Biochemist: The target is a putative D-arabinitol 2-dehydrogenase from Sordariomycetes.

Target sequence: MASLRRPECSKSALPVYNSSKAAVIQLARNLAMEWSPIREDGTGGIRVNCISPGHILTPMVLKNFEEDPGLREKWEAANMMGRLAETSEFKGAALFLLSSASSFMTGNNLIIDGGHTSW

Starting minibinder: SLEDAVDAFFDTALDAGVSSVDVAEVIEEMLRAHRAGDFARLRELARRYKSAFFVDEDDDPDRPRTLRFGMAAEDDDGMIVIFTLTVRNQ

Computed backbone of the complex, before any changes:
Amino acid sequence: MASLRRPECSKSALPVYNSSKAAVIQLARNLAMEWSPIREDGTGGIRVNCISPGHILTPMVLKNFEEDPGLREKWEAANMMGRLAETSEFKGAALFLLSSASSFMTGNNLIIDGGHTSW
Amino acid sequence: SLEDAVDAFFDTALDAGVSSVDVAEVIEEMLRAHRAGDFARLRELARRYKSAFFVDEDDDPDRPRTLRFGMAAEDDDGMIVIFTLTVRNQ
């Protein structure tokens, strides 16, 4: 079955297929498998991980809320925590994944979504 | 420092807008540069993309360099997926 990918459009003159969360998570796993081992030539030893945030209060999201009354309440209600994230709430996870504190993590997907995907 | 780069990324880059970058292509270029030992290219790639940050914490000439890279990609719902990649230079 062929993948249903949005063709590129004017807003996103970008490879839209790469914005799929599932595809990015799988890419990280494939890269981790290939590059986490240390190779004979000294290359590799690369850890590759993802953070999968829930909905974040970004300027774009706030603009969308102005244009679609009720959307914010719908998104907040979808989270166990009843609210959306602030961008600052992901800094610690990024630091953890980039530091030696996560030295045995590779190919991982760290979900931080206020409980959205767990209920 | 690592904290400063992460703070700047989360305080400005995510708020500034939508990633316009094919994440897979950027990471493949980073990995190709890593295999070639091309540190200048790694820094250039990190500077080029606003949805990305690059941290070089190794100002110490007595230690092997460790390169750290992160970037965000926007999905169809406006969600952001953040990669972290720890790269050994050399």

Structural biologist: Every structure and binding effect here is computed, and nothing is measured.

Biochemist: The first round is D75H, on the binder's second strand, where the aspartate grazes target K21. What happens?

Structural biologist: Predicted binding is about the same. Histidine rests against target S20, apparently adding little, so the starting design remains the baseline.

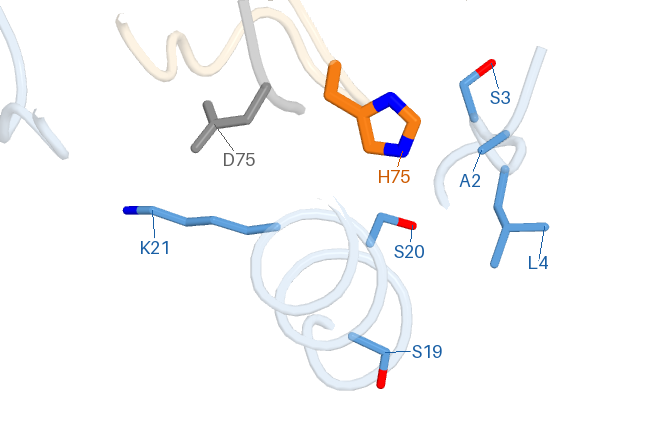
D75H near target S19, S20 and K21, with the old side chain gray, the new one orange and target residues blue. Each close-up shows one of several predicted models, with close polar atoms joined by dashes; only those that persist from model to model count as bonds in the text.

Biochemist: Next is T84S, on the third strand. Binder T84 pairs its backbone with target N49 and leans on target L98.

Structural biologist: Expected affinity holds steady, and the baseline stands. The binder shifts, and serine pairs with target R47 instead. Backbone pairing needs no methyl group, which may explain the tolerance.

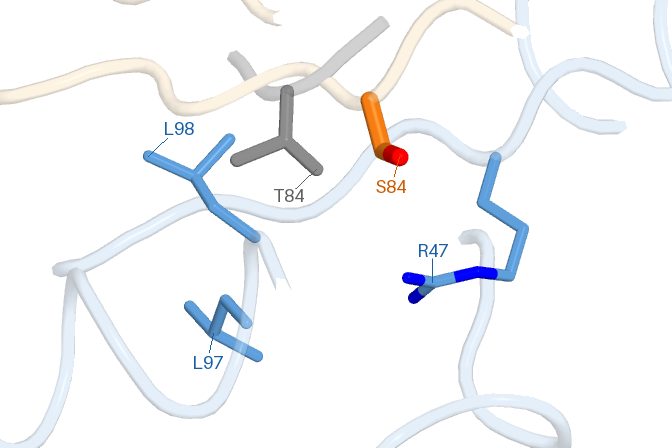
T84S near target R47, L97 and L98, with the old binder laid onto the new pose.

Biochemist: What about H34T, where the histidine on the binder's second helix lies against target I46?

Structural biologist: It ties in silico and is not kept. Threonine scarcely reaches I46, but the binder resettles and gains packing on target K91 and L31, perhaps compensating.

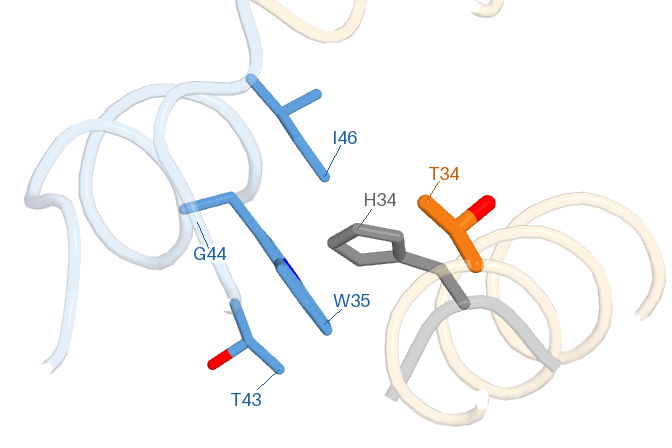
H34T with target W35, T43, G44 and I46.

Biochemist: Now F10W with L14F. On the first helix, binder F10 sits against target F90, K91 and A94. Both it and L14, in the following loop, contact target T87.

Structural biologist: The pair is predicted to weaken binding and is dropped. Tryptophan keeps those partners and phenylalanine adds target I56, but the binder moves and its D11 loses a salt bridge to target K91. The combined bulk may be too much here.

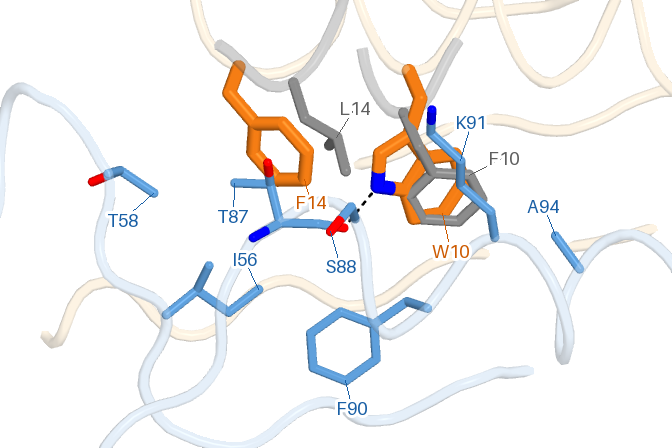
F10W and L14F with target I56, T87, F90, K91 and A94.

Biochemist: F53N removes a ring on the first strand that touches target L98. Does that matter?

Structural biologist: Predicted binding hardly changes, and neither does the baseline. Asparagine finds no lasting partner, while the shifted binder picks up packing on target I56 and I46. The ring seems dispensable.

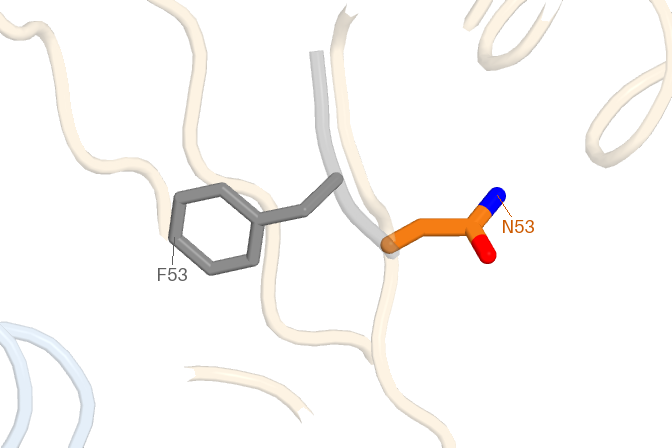
F53N, with the old binder laid onto the new pose and no target residue close enough to draw.

Biochemist: Then S19I with T84N. Binder S19, in a loop, has no regular target contact, while T84 meets target N49 and L98.

Structural biologist: This design is predicted to bind more weakly and is set aside. Isoleucine stays off the interface. Asparagine keeps threonine's contacts and adds a hydrogen bond to target L97's backbone, though binder I27 leaves target L31. The contacts don't clearly explain the decline.

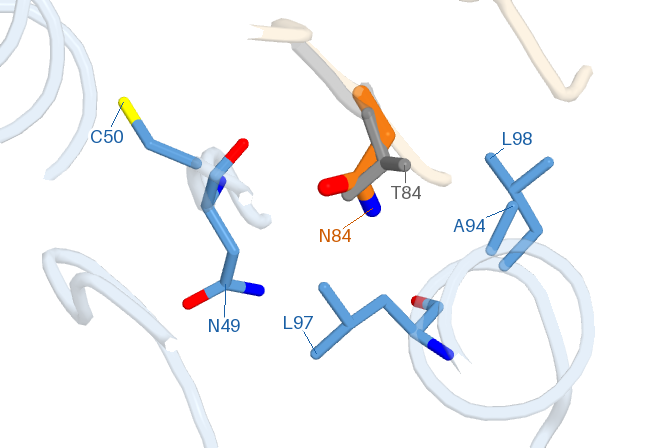
T84N with target N49, C50, L97 and L98.

Biochemist: How about E28N on the second helix and A73G on the second strand? Neither original residue steadily touches the target.

Structural biologist: Affinity is expected to stay level, so neither is retained. Asparagine brushes target L31, and glycine has no partner. Packing gained and lost elsewhere may balance out.

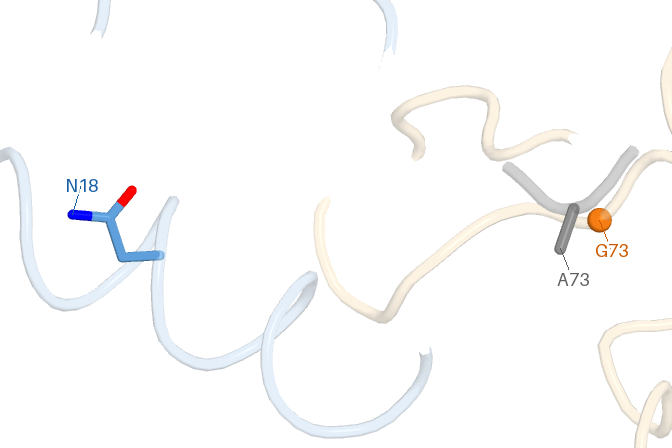
A73G near target N18.

Biochemist: The next round combines E3D, S20F and V81P. Binder E3 touches target L95, binder S20 has no steady partner, and V81, on the third strand, contacts target K21 and C50.

Structural biologist: It underperforms in silico and is discarded. Phenylalanine reaches the target helix around K21 and V24, but the binder moves, leaving aspartate and proline with only glancing contacts. Proline lacks a backbone NH and may distort the strand, though its effect isn't isolated.

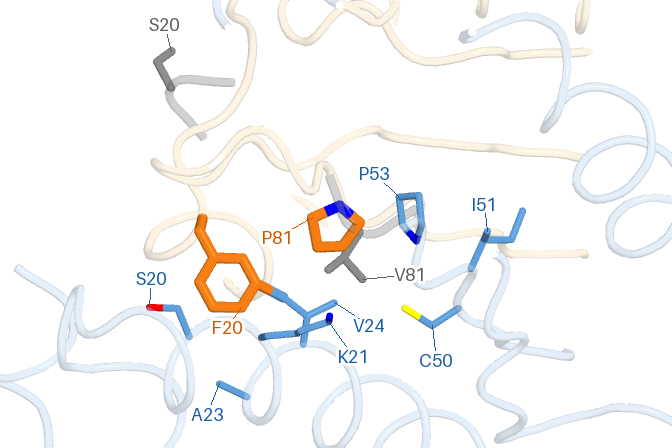
V81P and S20F with target S20, K21, V24, C50 and I51.

Biochemist: And T86V? This third-strand threonine pairs its backbone with target R47.

Structural biologist: It is predicted to bind more tightly and becomes the baseline. Valine preserves the pairing and packs against target R47 and L98, while binder F83 gains target L27. Replacing a hydroxyl with a methyl probably suits these nonpolar surroundings while keeping the branched shape that strands favor.

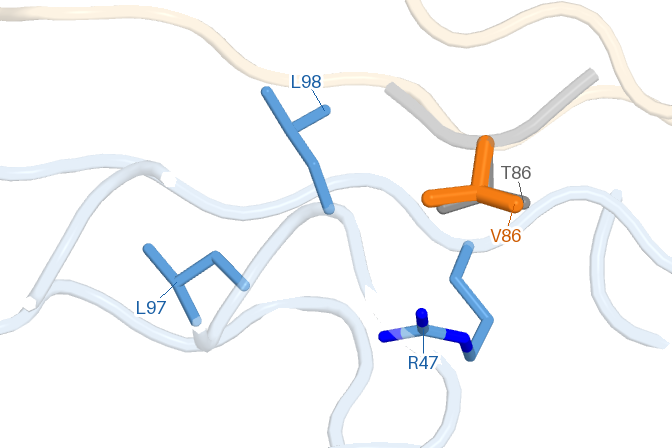
T86V with target R47, L97 and L98.

Biochemist: Now F69T and T84H. Binder F69, on the second strand, skims target L98. In this baseline, T84 hydrogen-bonds to target N49 and packs against L97 and L98.

Structural biologist: Together they are expected to reduce affinity, so both are dropped. Position 69 still only skims L98, but histidine loses the N49 bonds, and binder D11's salt bridge goes too. With serine tolerated, position 84 may prefer small residues, although neither asparagine nor histidine appears there without a second mutation.

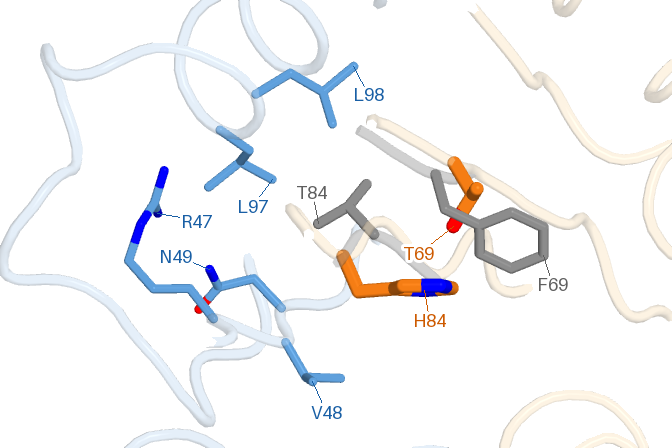
T84H and F69T with target R47, V48, N49, L97 and L98.

Biochemist: What of E3S with R68A? Binder E3, on the first helix, touches target L95. R68, on the second strand, lies against target L98 and hydrogen-bonds to its backbone.

Structural biologist: The design is predicted to bind worse and isn't carried forward. Serine hardly reaches L95, alanine keeps packing but loses the hydrogen bond, and binder T84 and V86 shed contacts. Either shortened side chain could be responsible.

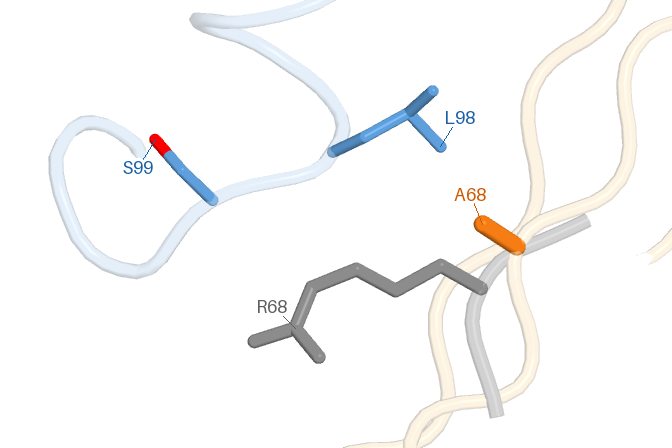
R68A with target L98 and S99.

Biochemist: Next, L85W. This third-strand leucine nestles against target I46 and V48.

Structural biologist: It is predicted to bind far more weakly, so leucine stays. Tryptophan retains only I46 and the binder shifts. Its F83 loses target V24 and L27, and T84 loses a hydrogen bond to target N49. The large ring probably pries the strand out of position.

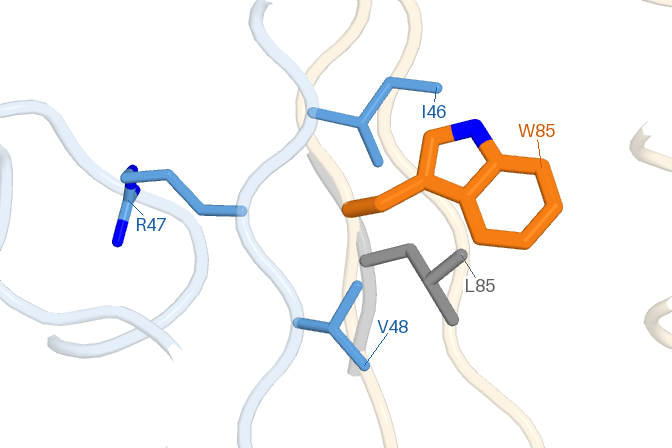
L85W with target I46, R47 and V48.

Biochemist: And V81Y, where valine now contacts target K21, V24, I25 and C50?

Structural biologist: The two are comparable in silico, and the baseline stays. Tyrosine trades target I25 for S52, and binder T84 loses a hydrogen bond to target N49. A ring seems to fit without benefit.

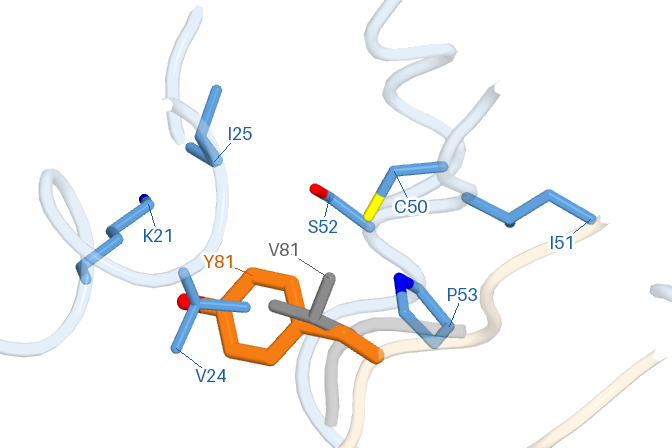
V81Y with target K21, V24, I25, C50 and S52.

Biochemist: V81T replaces that same valine, alongside R88S at a loop position with no stable target contact.

Structural biologist: The pair is expected to enhance affinity and forms the new baseline. Threonine hydrogen-bonds to target K21 and still packs on V24 and C50, while serine grazes target G45. The binder's second helix also gains contacts with target L27 and W35. A hydroxyl plausibly suits the neighboring lysine, but either mutation could account for the gain.

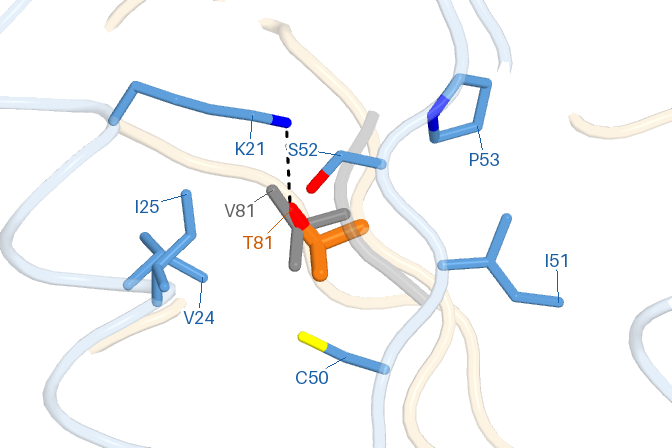
V81T with target K21, V24, I25 and C50.

Biochemist: Then D7N, L31I and M79E. Binder D7 forms a salt bridge with target K91, binder L31 touches target W35 and I46, and M79, on the third strand, meets target H55.

Structural biologist: These are predicted to strengthen binding, and all join the baseline. Asparagine hydrogen-bonds to K91, isoleucine keeps W35, and glutamate just brushes target K21. The contacts offer no clear reason for the improvement, though the charge at position 7 seems optional.

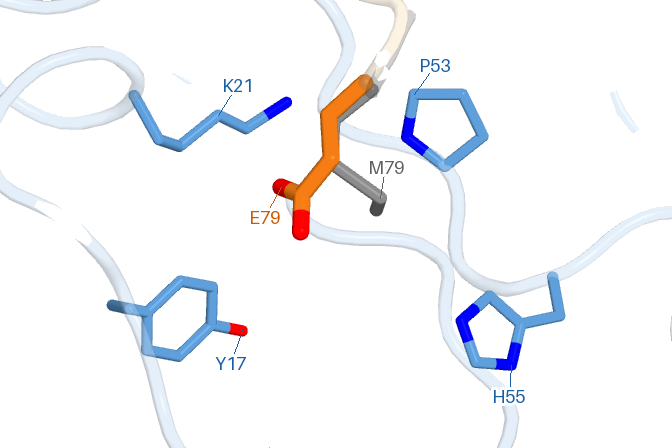
M79E with target Y17, K21, P53 and H55.

Biochemist: What about F10D, L14P and D77Q? Binder F10 covers target F90, K91 and A94, L14 touches target I56 and T87, and loop residue D77 grazes target N18.

Structural biologist: This combination underperforms badly in silico and is dropped. Aspartate forms a salt bridge with K91 but abandons F90 and A94, proline has no steady partner, and glutamine meets target Y17 as the binder shifts. Lost hydrophobic packing probably outweighs the new charge pair.

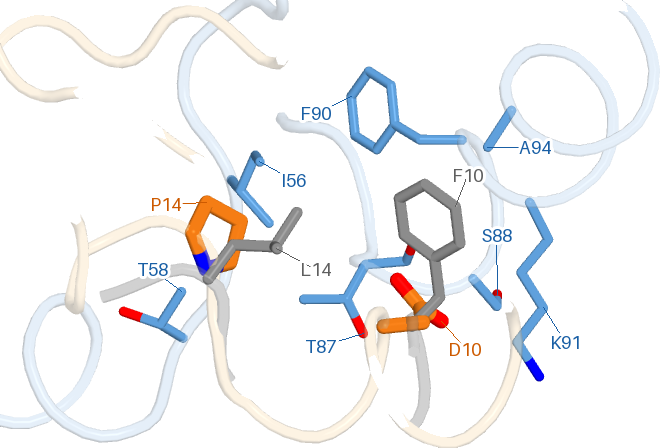
F10D and L14P with target I56, T87, F90, K91 and A94.

Biochemist: Which design comes out best overall?

Structural biologist: The one carrying D7N, L31I, M79E, V81T, T86V and R88S. It is predicted to bind far better than the start, with a confidently modelled interface.

Final binder: SLEDAVNAFFDTALDAGVSSVDVAEVIEEMIRAHRAGDFARLRELARRYKSAFFVDEDDDPDRPRTLRFGMAAEDDDGEITIFTLVVSNQ

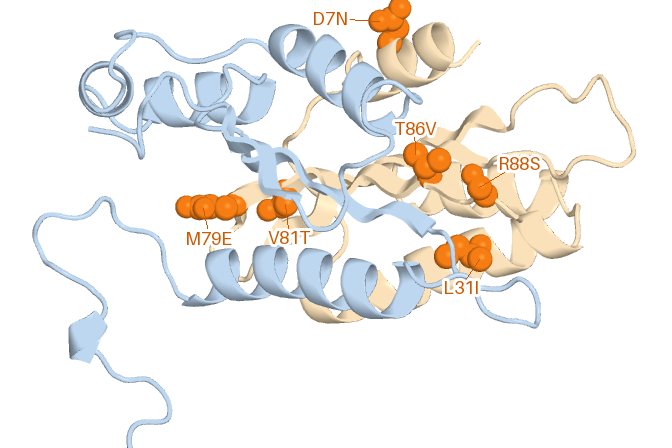
The whole final complex, with the target pale blue, the binder pale orange and side chains that differ from the start as orange spheres.

Biochemist: So what does this target want from a binder?

Structural biologist: The predictions favor a strand whose positions 82, 84 and 86 pair with the backbone of target I51, N49 and R47. Valine at 86 has the clearest support. Keep 84 small, phenylalanine at 83 against target V24, L27 and A28, and leucine at 85 against V48. Threonine at 81 offers target K21 a hydrogen bond.

Around that strand, the models favor hydrophobic F10 and L14 over target F90, A94 and I56, polar N7 and acidic D11 beside target K91, R68 at target L98, and isoleucines at 27 and 31 against target W35.

Avoid tryptophan at 85. On weaker evidence from combined mutations, the predictions also disfavor proline at 81, larger residues at 84, shortening E3 and R68 together, and either enlarging or stripping away the hydrophobic pair at 10 and 14.